Researcher: The target is a DUF3892 domain-containing protein from Lactococcus.

Target sequence: MANYQITHIRVSDNNATSTEKITHVKILANDPAYTVNDIIGLIQQGHQFFYTTTPYQTTKSFIEVATSSLGNKYIRTKANYTTRDNLLSLPRF

Starting nanobody, numbered sequentially: QVQLVETGGGLVQPGGSLRLSCTASGFTFSSMIMTWYRQAPGKQRELVAVIDDSGKYTNYTDSVRGRFTISRDNTKNMVYLQMNSLKPEDTAVYYCNVLGIDSWGQGTQVTVSS

This is the structural model for those sequences.
């Protein structure tokens, strides 16, 4: 099972406070960005995506697909931990 | 160890069609997400299409949606890009790649010109 690391995010709003605003991501070892819709579709096919809060790989935070109150799909950190969602803390591009 | 060989490029008139092929070796092809990228002169490489290991998920950049089709044959370790209704803006070197691996072949040149 391949696990893909998200390294950077792009948001639609410079003041984004919700992962619902993420539009694109970069994957480790790949230059071009992928749309959030690609990531959603790949997760729904059983592929796994994660990020880390440090460059030294101390803890992997896995990504899940969620649905907003308006019915739009987005990505967020899986709710298996008591820590807050740090996906928005990834470097922007 | 990863080797990617793109073929099928050429010179074609606007509105024409080409089929690109990518042969991949040095990894377990049937378990990998495959992509096509292109790079026009003076521009950054951009993602064109993606296909997952089973072929059930596909997607495309907006400028090619409805004109290009990505497919794969896991028995032959091949990924394809069928390009229809080609436009001058599609002129680029086309590369295949494996998600999560920064390894590139030489690419194949596609030129759309009257």
């Amino acid at each position: 099972m391949a696990n893909y690391q998200i390294t950077h995010i792009r948001v639609s709003d410079n003041n984004a406070t919700s992962t619902e605003k993420i539009t694109h991501v970069k994957i480790l070892a790949n230059d071009p960005a992928y749309t959030v819709n690609d990531i959603i579709g790949l997760i729904q096919q059983g592929h796994q995506f994660f990020y880390t809060t440090t460059p030294y790989q101390t803890t992997k935070s896995f990504i899940e697909v969620a649905t907003s109150s308006l019915g739009n799909k987005y990505i967020r950190t899986k709710a298996n931990y008591t820590t807050r969602d740090n996906l928005l803390s990834l470097p922007r591009f | 160890q990863v080797q990617l060989v793109e073929t099928g490029g050429g010179l074609v008139q606007p509105g024409g069609s080409l089929r690109l092929s990518c042969t991949a070796s040095g990894f377990t092809f049937s378990s990998m997400i495959m992509t096509w990228y292109r790079q026009a002169p003076g521009k950054q490489r951009e993602l064109v299409a993606v296909i997952d290991d089973s072929g059930k998920y596909t997607n495309y950049t907006d400028s090619v949606r409805g004109r290009f089709t990505i497919s794969r044959d896991n028995t032959k370790n091949m990924v394809y890009l069928q390009m229809n209704s080609l436009k001058p803006e599609d002129t680029a070197v086309y590369y295949c790649n494996v998600l999560g691996i920064d390894s590139w072949g030489q690419g194949t040149q596609v030129t759309v010109s009257s």

Modeller: Every structure and binding outcome here is computed, and none is measured.

Researcher: Binder Thr35 packs against target Tyr34, and binder Asn59 hydrogen-bonds to target Asp38. Is Thr35 to Val with Asn59 to Lys positive, negative or null for affinity?

Modeller: Negative, most likely, with no reliable pose predicted. Lysine may be too long to replace that hydrogen bond, but either substitution could be responsible.

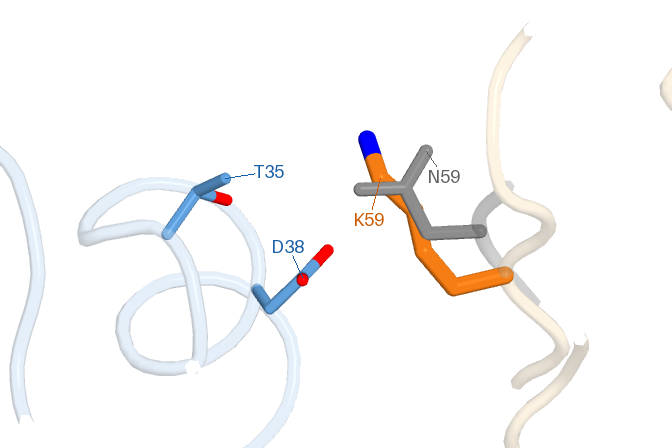
Binder Asn59 to Lys beside target Thr35 and Asp38, with the old side chain gray, the new one orange and target residues blue. Only one of the repeated predictions is pictured each time, with dashes for its possible hydrogen bonds; only those that persist from model to model count as bonds in the text.

Researcher: In CDR2, Asp53 grazes target His47, while Tyr57 hydrogen-bonds to the target's Asn37 backbone and Asp38 and lies against Gly41 and Leu42. Following Asp53 to Arg and Tyr57 to Phe, how does binding compare?

Modeller: It is predicted to be far worse, and the placement becomes uncertain. Phenylalanine lacks the hydrogen-bonding hydroxyl, though the charge reversal could also matter.

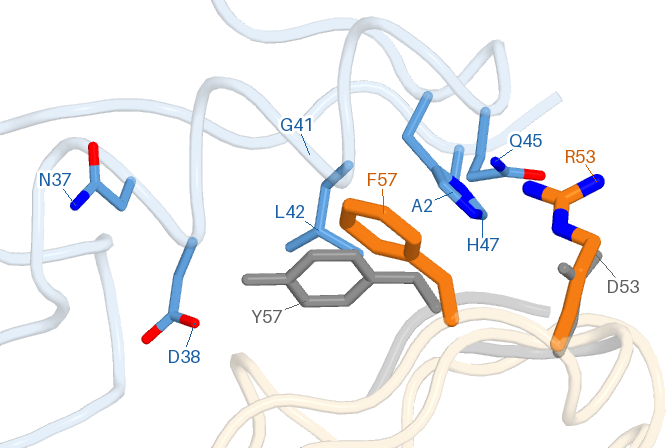
Tyr57 to Phe and Asp53 to Arg, overlaid on the earlier pose near target Asp38 and His47.

Researcher: CDR1's Ile33 sits against target Tyr4, Leu42 and His47, and CDR2's Ser54 brushes target Gln45. Would Ile33 to Thr with Ser54 to Lys lose grip?

Modeller: Yes, the modelled grip loosens sharply, leaving no dependable pose. Small, polar threonine may cover that hydrophobic patch poorly, but the lysine's share is unknown.

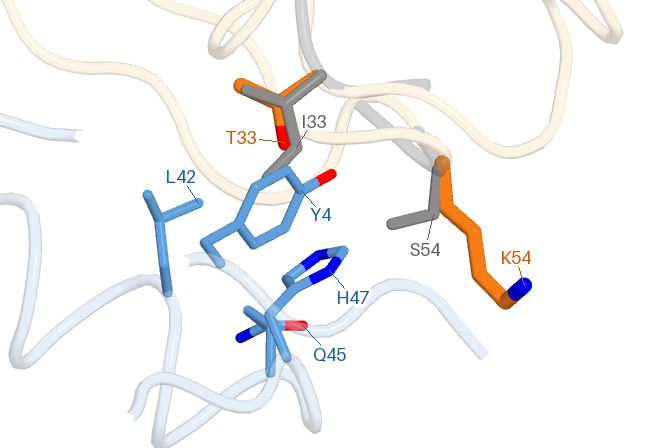
Ile33 to Thr and Ser54 to Lys, overlaid on the earlier pose near target Tyr4, Leu42 and Gln45.

Researcher: CDR2's Val50 only skims target Asp38. Would Val50 to Thr beat the baseline?

Modeller: Probably not; it is predicted to fall far short, without settling on the target. So faint a contact doesn't explain that.

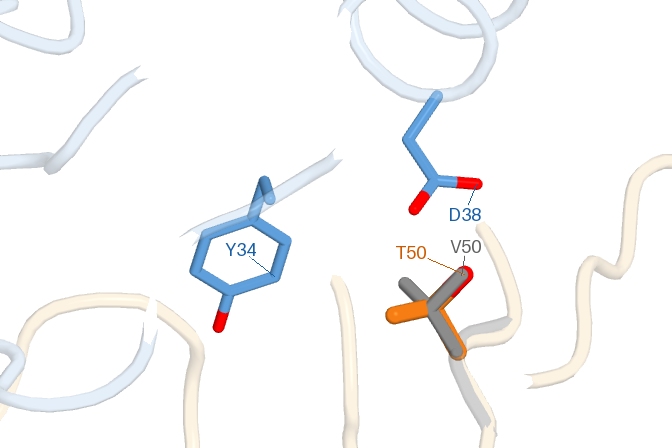
Val50 to Thr, overlaid on the earlier pose near target Tyr34 and Asp38.

Researcher: In CDR3, the Gly100 backbone hydrogen-bonds to target Asn30. With Gly100 to Ile, is binding tightened or loosened?

Modeller: Loosened, by the look of the prediction, which gives no trustworthy pose. A branched hydrophobic side chain may not suit this part of the loop.

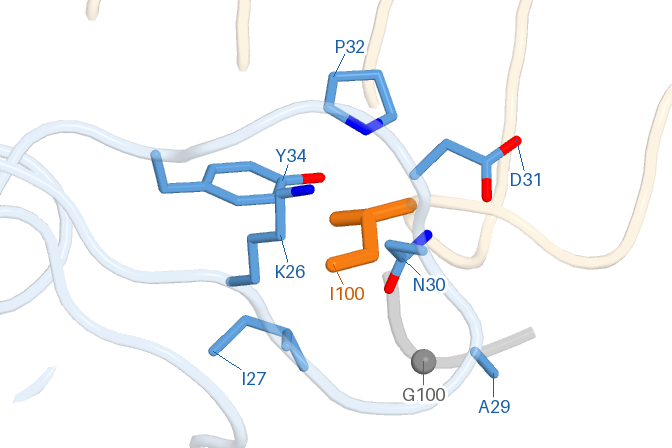
Gly100 to Ile, overlaid on the earlier pose near target Ile27 and Asn30.

Researcher: CDR3's Leu99 nestles against target Tyr4, Ile27 and Tyr34. How do you rate Leu99 to Met for affinity?

Modeller: Strongly positive in the prediction, so this becomes the baseline. Methionine keeps those partners and adds target Phe49, probably because its longer, flexible chain reaches deeper. Elsewhere, binder Arg45 meets target Pro32, while binder Leu47 and Tyr57 stop packing against target Tyr34 and Asp38, respectively.

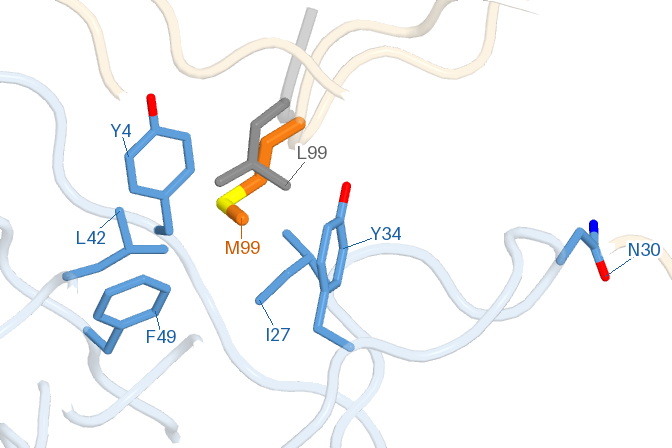
Leu99 to Met among target Tyr4, Ile27, Tyr34 and Phe49.

Researcher: Binder Tyr57 now hydrogen-bonds to target Asp38 and rests on Gly41, Leu42 and Gln45. How does binding compare after Tyr57 to Asn?

Modeller: It is expected to be far worse, with no credible pose. Asparagine can hydrogen-bond, but probably lacks the reach and flat surface to span this helix.

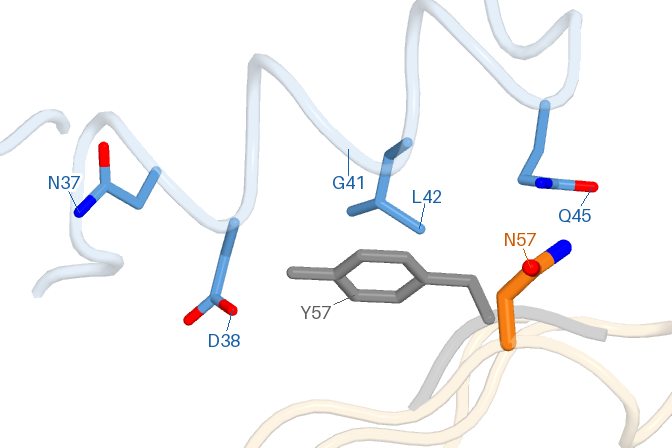
Tyr57 to Asn, overlaid on the earlier pose near target Asp38, Gly41 and Leu42.

Researcher: Binder Met99 contacts target Tyr4, Ile27, Tyr34 and Phe49. Would Met99 to Glu lose grip?

Modeller: Yes, the predicted grip is much looser and the pose unresolved. Burying a charge among these largely nonpolar side chains is likely costly.

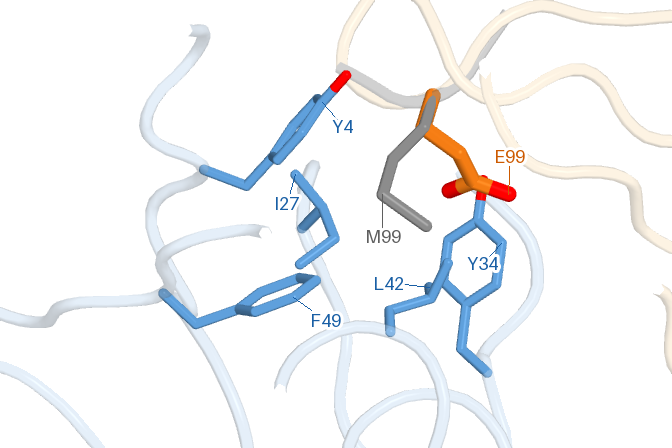
Met99 to Glu, overlaid on the earlier pose near target Tyr4, Ile27, Tyr34 and Phe49.

Researcher: CDR1's Ser31 grazes target Tyr4, and CDR3's Asn97 grazes target Asp31. Would Ser31 to Lys with Asn97 to Lys beat the baseline?

Modeller: Most likely, yes, and both carry forward on that prediction. Lys97 forms a salt bridge with target Asp31, while Lys31 still hardly meets Tyr4. Binder Leu47 regains target Tyr34, and binder Arg45 leaves Pro32. The bridge is a plausible cause, but neither substitution is isolated.

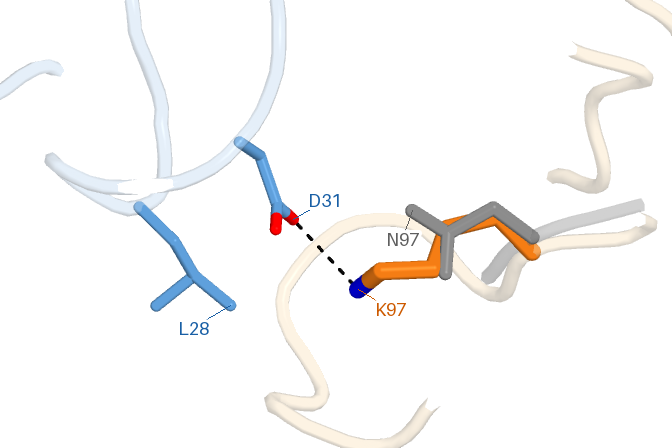
Asn97 to Lys beside target Leu28 and Asp31.

Researcher: Binder Gly100 now lightly touches target Ile27 and Leu28. Does Gly100 to Asn tighten or loosen binding?

Modeller: It tightens it in the model, and joins the baseline. Asparagine packs against target Tyr4. A compact polar side chain may add contact here without the crowding isoleucine might cause.

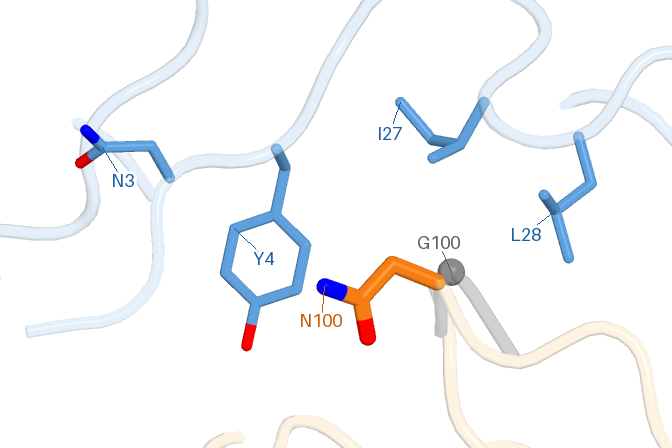
Gly100 to Asn near target Tyr4, Ile27 and Leu28.

Researcher: CDR1's Met32 makes only glancing contact with target Tyr4. Is Met32 to Trp positive, negative or null?

Modeller: Negative for predicted affinity. Tryptophan packs against target Ala2 and Tyr4, so the contacts don't explain the loss. Perhaps its bulk strains the loop.

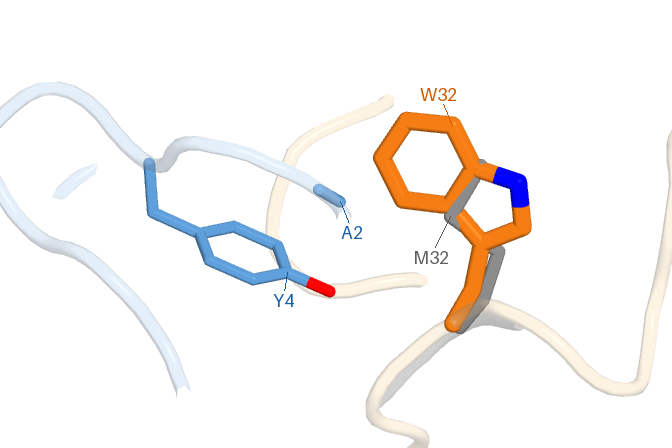
Met32 to Trp beside target Ala2 and Tyr4.

Researcher: Binder Asn100 leans on target Tyr4. Following Asn100 to Leu, how does binding compare?

Modeller: It is predicted to be worse. Leucine still meets Tyr4, and binder Tyr57 and Trp104 pick up target Gln45 and Pro32. But binder Ile33 loses a backbone hydrogen bond to Tyr4, and binder Asp53 and Tyr57 lose packing with His47 and Asp38. Hydrophobic bulk here may shift the whole binder.

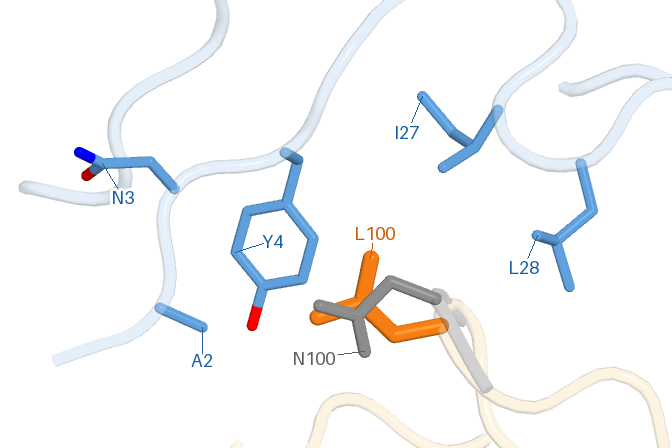
Asn100 to Leu near target Tyr4, Ile27 and Leu28.

Researcher: CDR2's Asp52 touches and hydrogen-bonds to target His47. Would Asp52 to Arg lose grip?

Modeller: Yes, the computed grip loosens greatly, and no clear pose emerges. Long, positive arginine probably cannot replace a short hydrogen-bond acceptor beside the histidine.

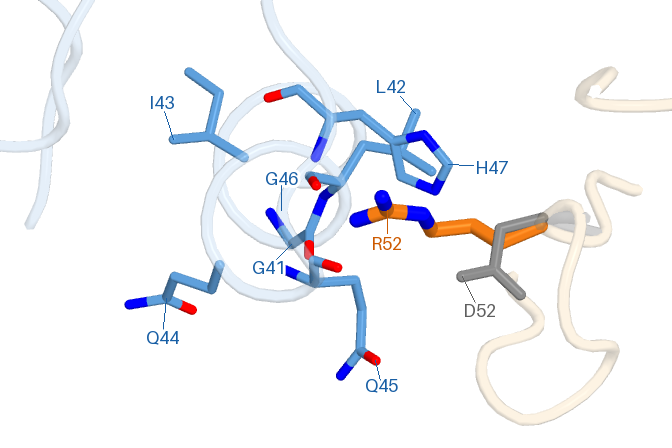
Asp52 to Arg, overlaid on the earlier pose near target Gln45 and His47.

Researcher: Binder Tyr57 still hydrogen-bonds to target Asp38 and covers Gly41 and Leu42. Would Tyr57 to Asp beat the baseline?

Modeller: Probably not; predicted binding falls far short, with the placement in doubt. Aspartate gives up the ring, as asparagine does, and may also repel Asp38.

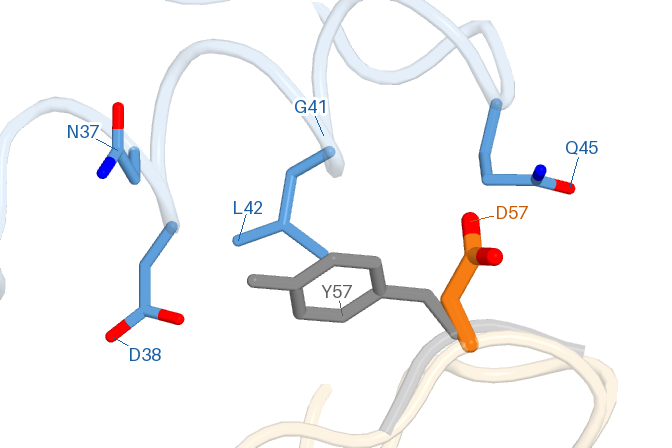
Tyr57 to Asp, overlaid on the earlier pose near target Asp38, Gly41 and Leu42.

Researcher: Binder Asp52 pairs with target His47, and binder Lys97 with target Asp31. With Asp52 to Lys and Lys97 to Tyr, is binding tightened or loosened?

Modeller: Greatly loosened, by the look of the model, which finds no convincing pose. Both pairings presumably break. This echoes arginine at 52, though the two effects can't be separated.

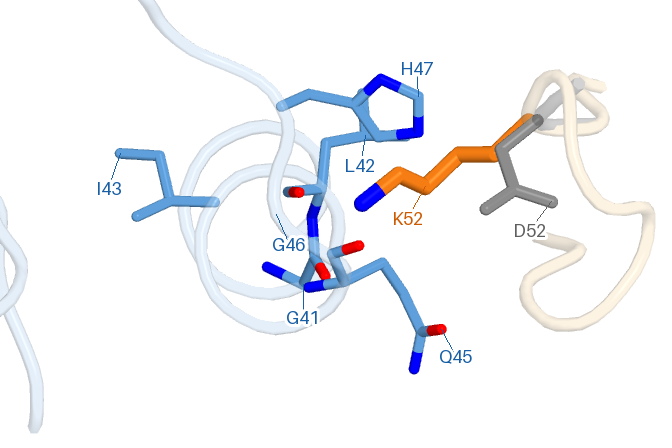
Asp52 to Lys, overlaid on the earlier pose near target Gln45 and His47.

Researcher: CDR3's Asp102 lies near the like charge of target Asp31. How do you rate Asp102 to Arg?

Modeller: Null for predicted affinity, so Asp102 stays. Arginine removes that repulsion and contacts target Leu28, but binder Tyr57 and Asn59 lose packing against target Asp38. The effects may cancel.

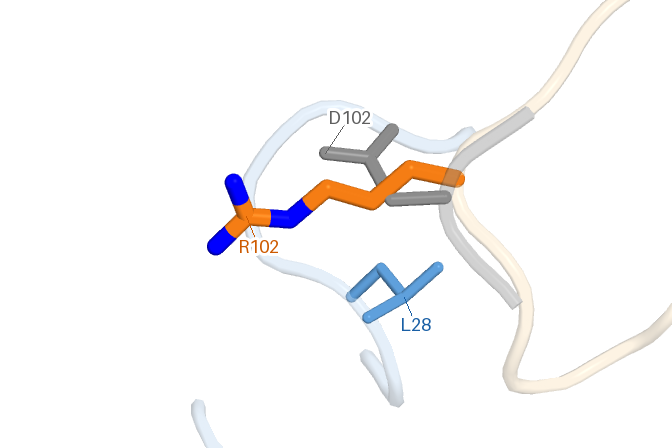
Asp102 to Arg beside target Leu28.

Researcher: Which design is best overall?

Modeller: The one with Ser31 to Lys, Asn97 to Lys, Leu99 to Met and Gly100 to Asn. It is predicted to bind far better than the start, with moderate confidence in its interface.

Final sequence: QVQLVETGGGLVQPGGSLRLSCTASGFTFSKMIMTWYRQAPGKQRELVAVIDDSGKYTNYTDSVRGRFTISRDNTKNMVYLQMNSLKPEDTAVYYCKVMNIDSWGQGTQVTVSS

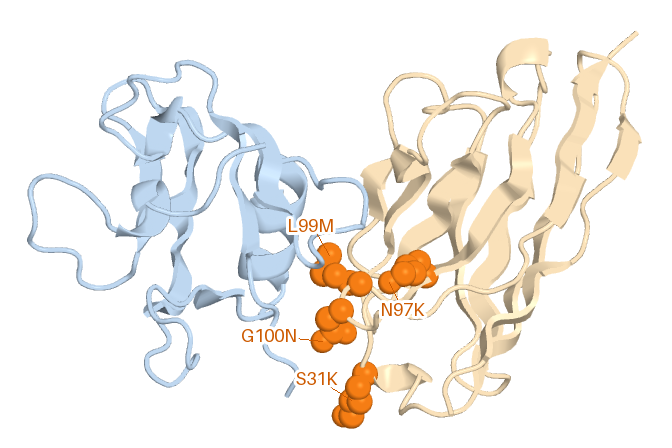
The final complex, with the target pale blue, the binder pale orange and changed side chains as orange spheres.

Researcher: What does this target want from a binder?

Modeller: The predictions favor hydrophobic contact with its Tyr4, Ile27, Tyr34, Leu42 and Phe49, supplied by flexible Met99 and by Ile33. The binder's framework Tyr37 and Leu47, along with Val50, also meet target Tyr34. Around that center, they favor Tyr57's ring and hydroxyl on the target helix, Asn59 hydrogen-bonding to target Asp38, short, acidic Asp52 at target His47, compact, polar Asn100 at target Tyr4, and probably Lys97 opposite target Asp31.

On the binder, they argue against a negative charge at 99, long positive residues at 52, small replacements at 57, threonine at 50, tryptophan at 32 and hydrophobic bulk at 100.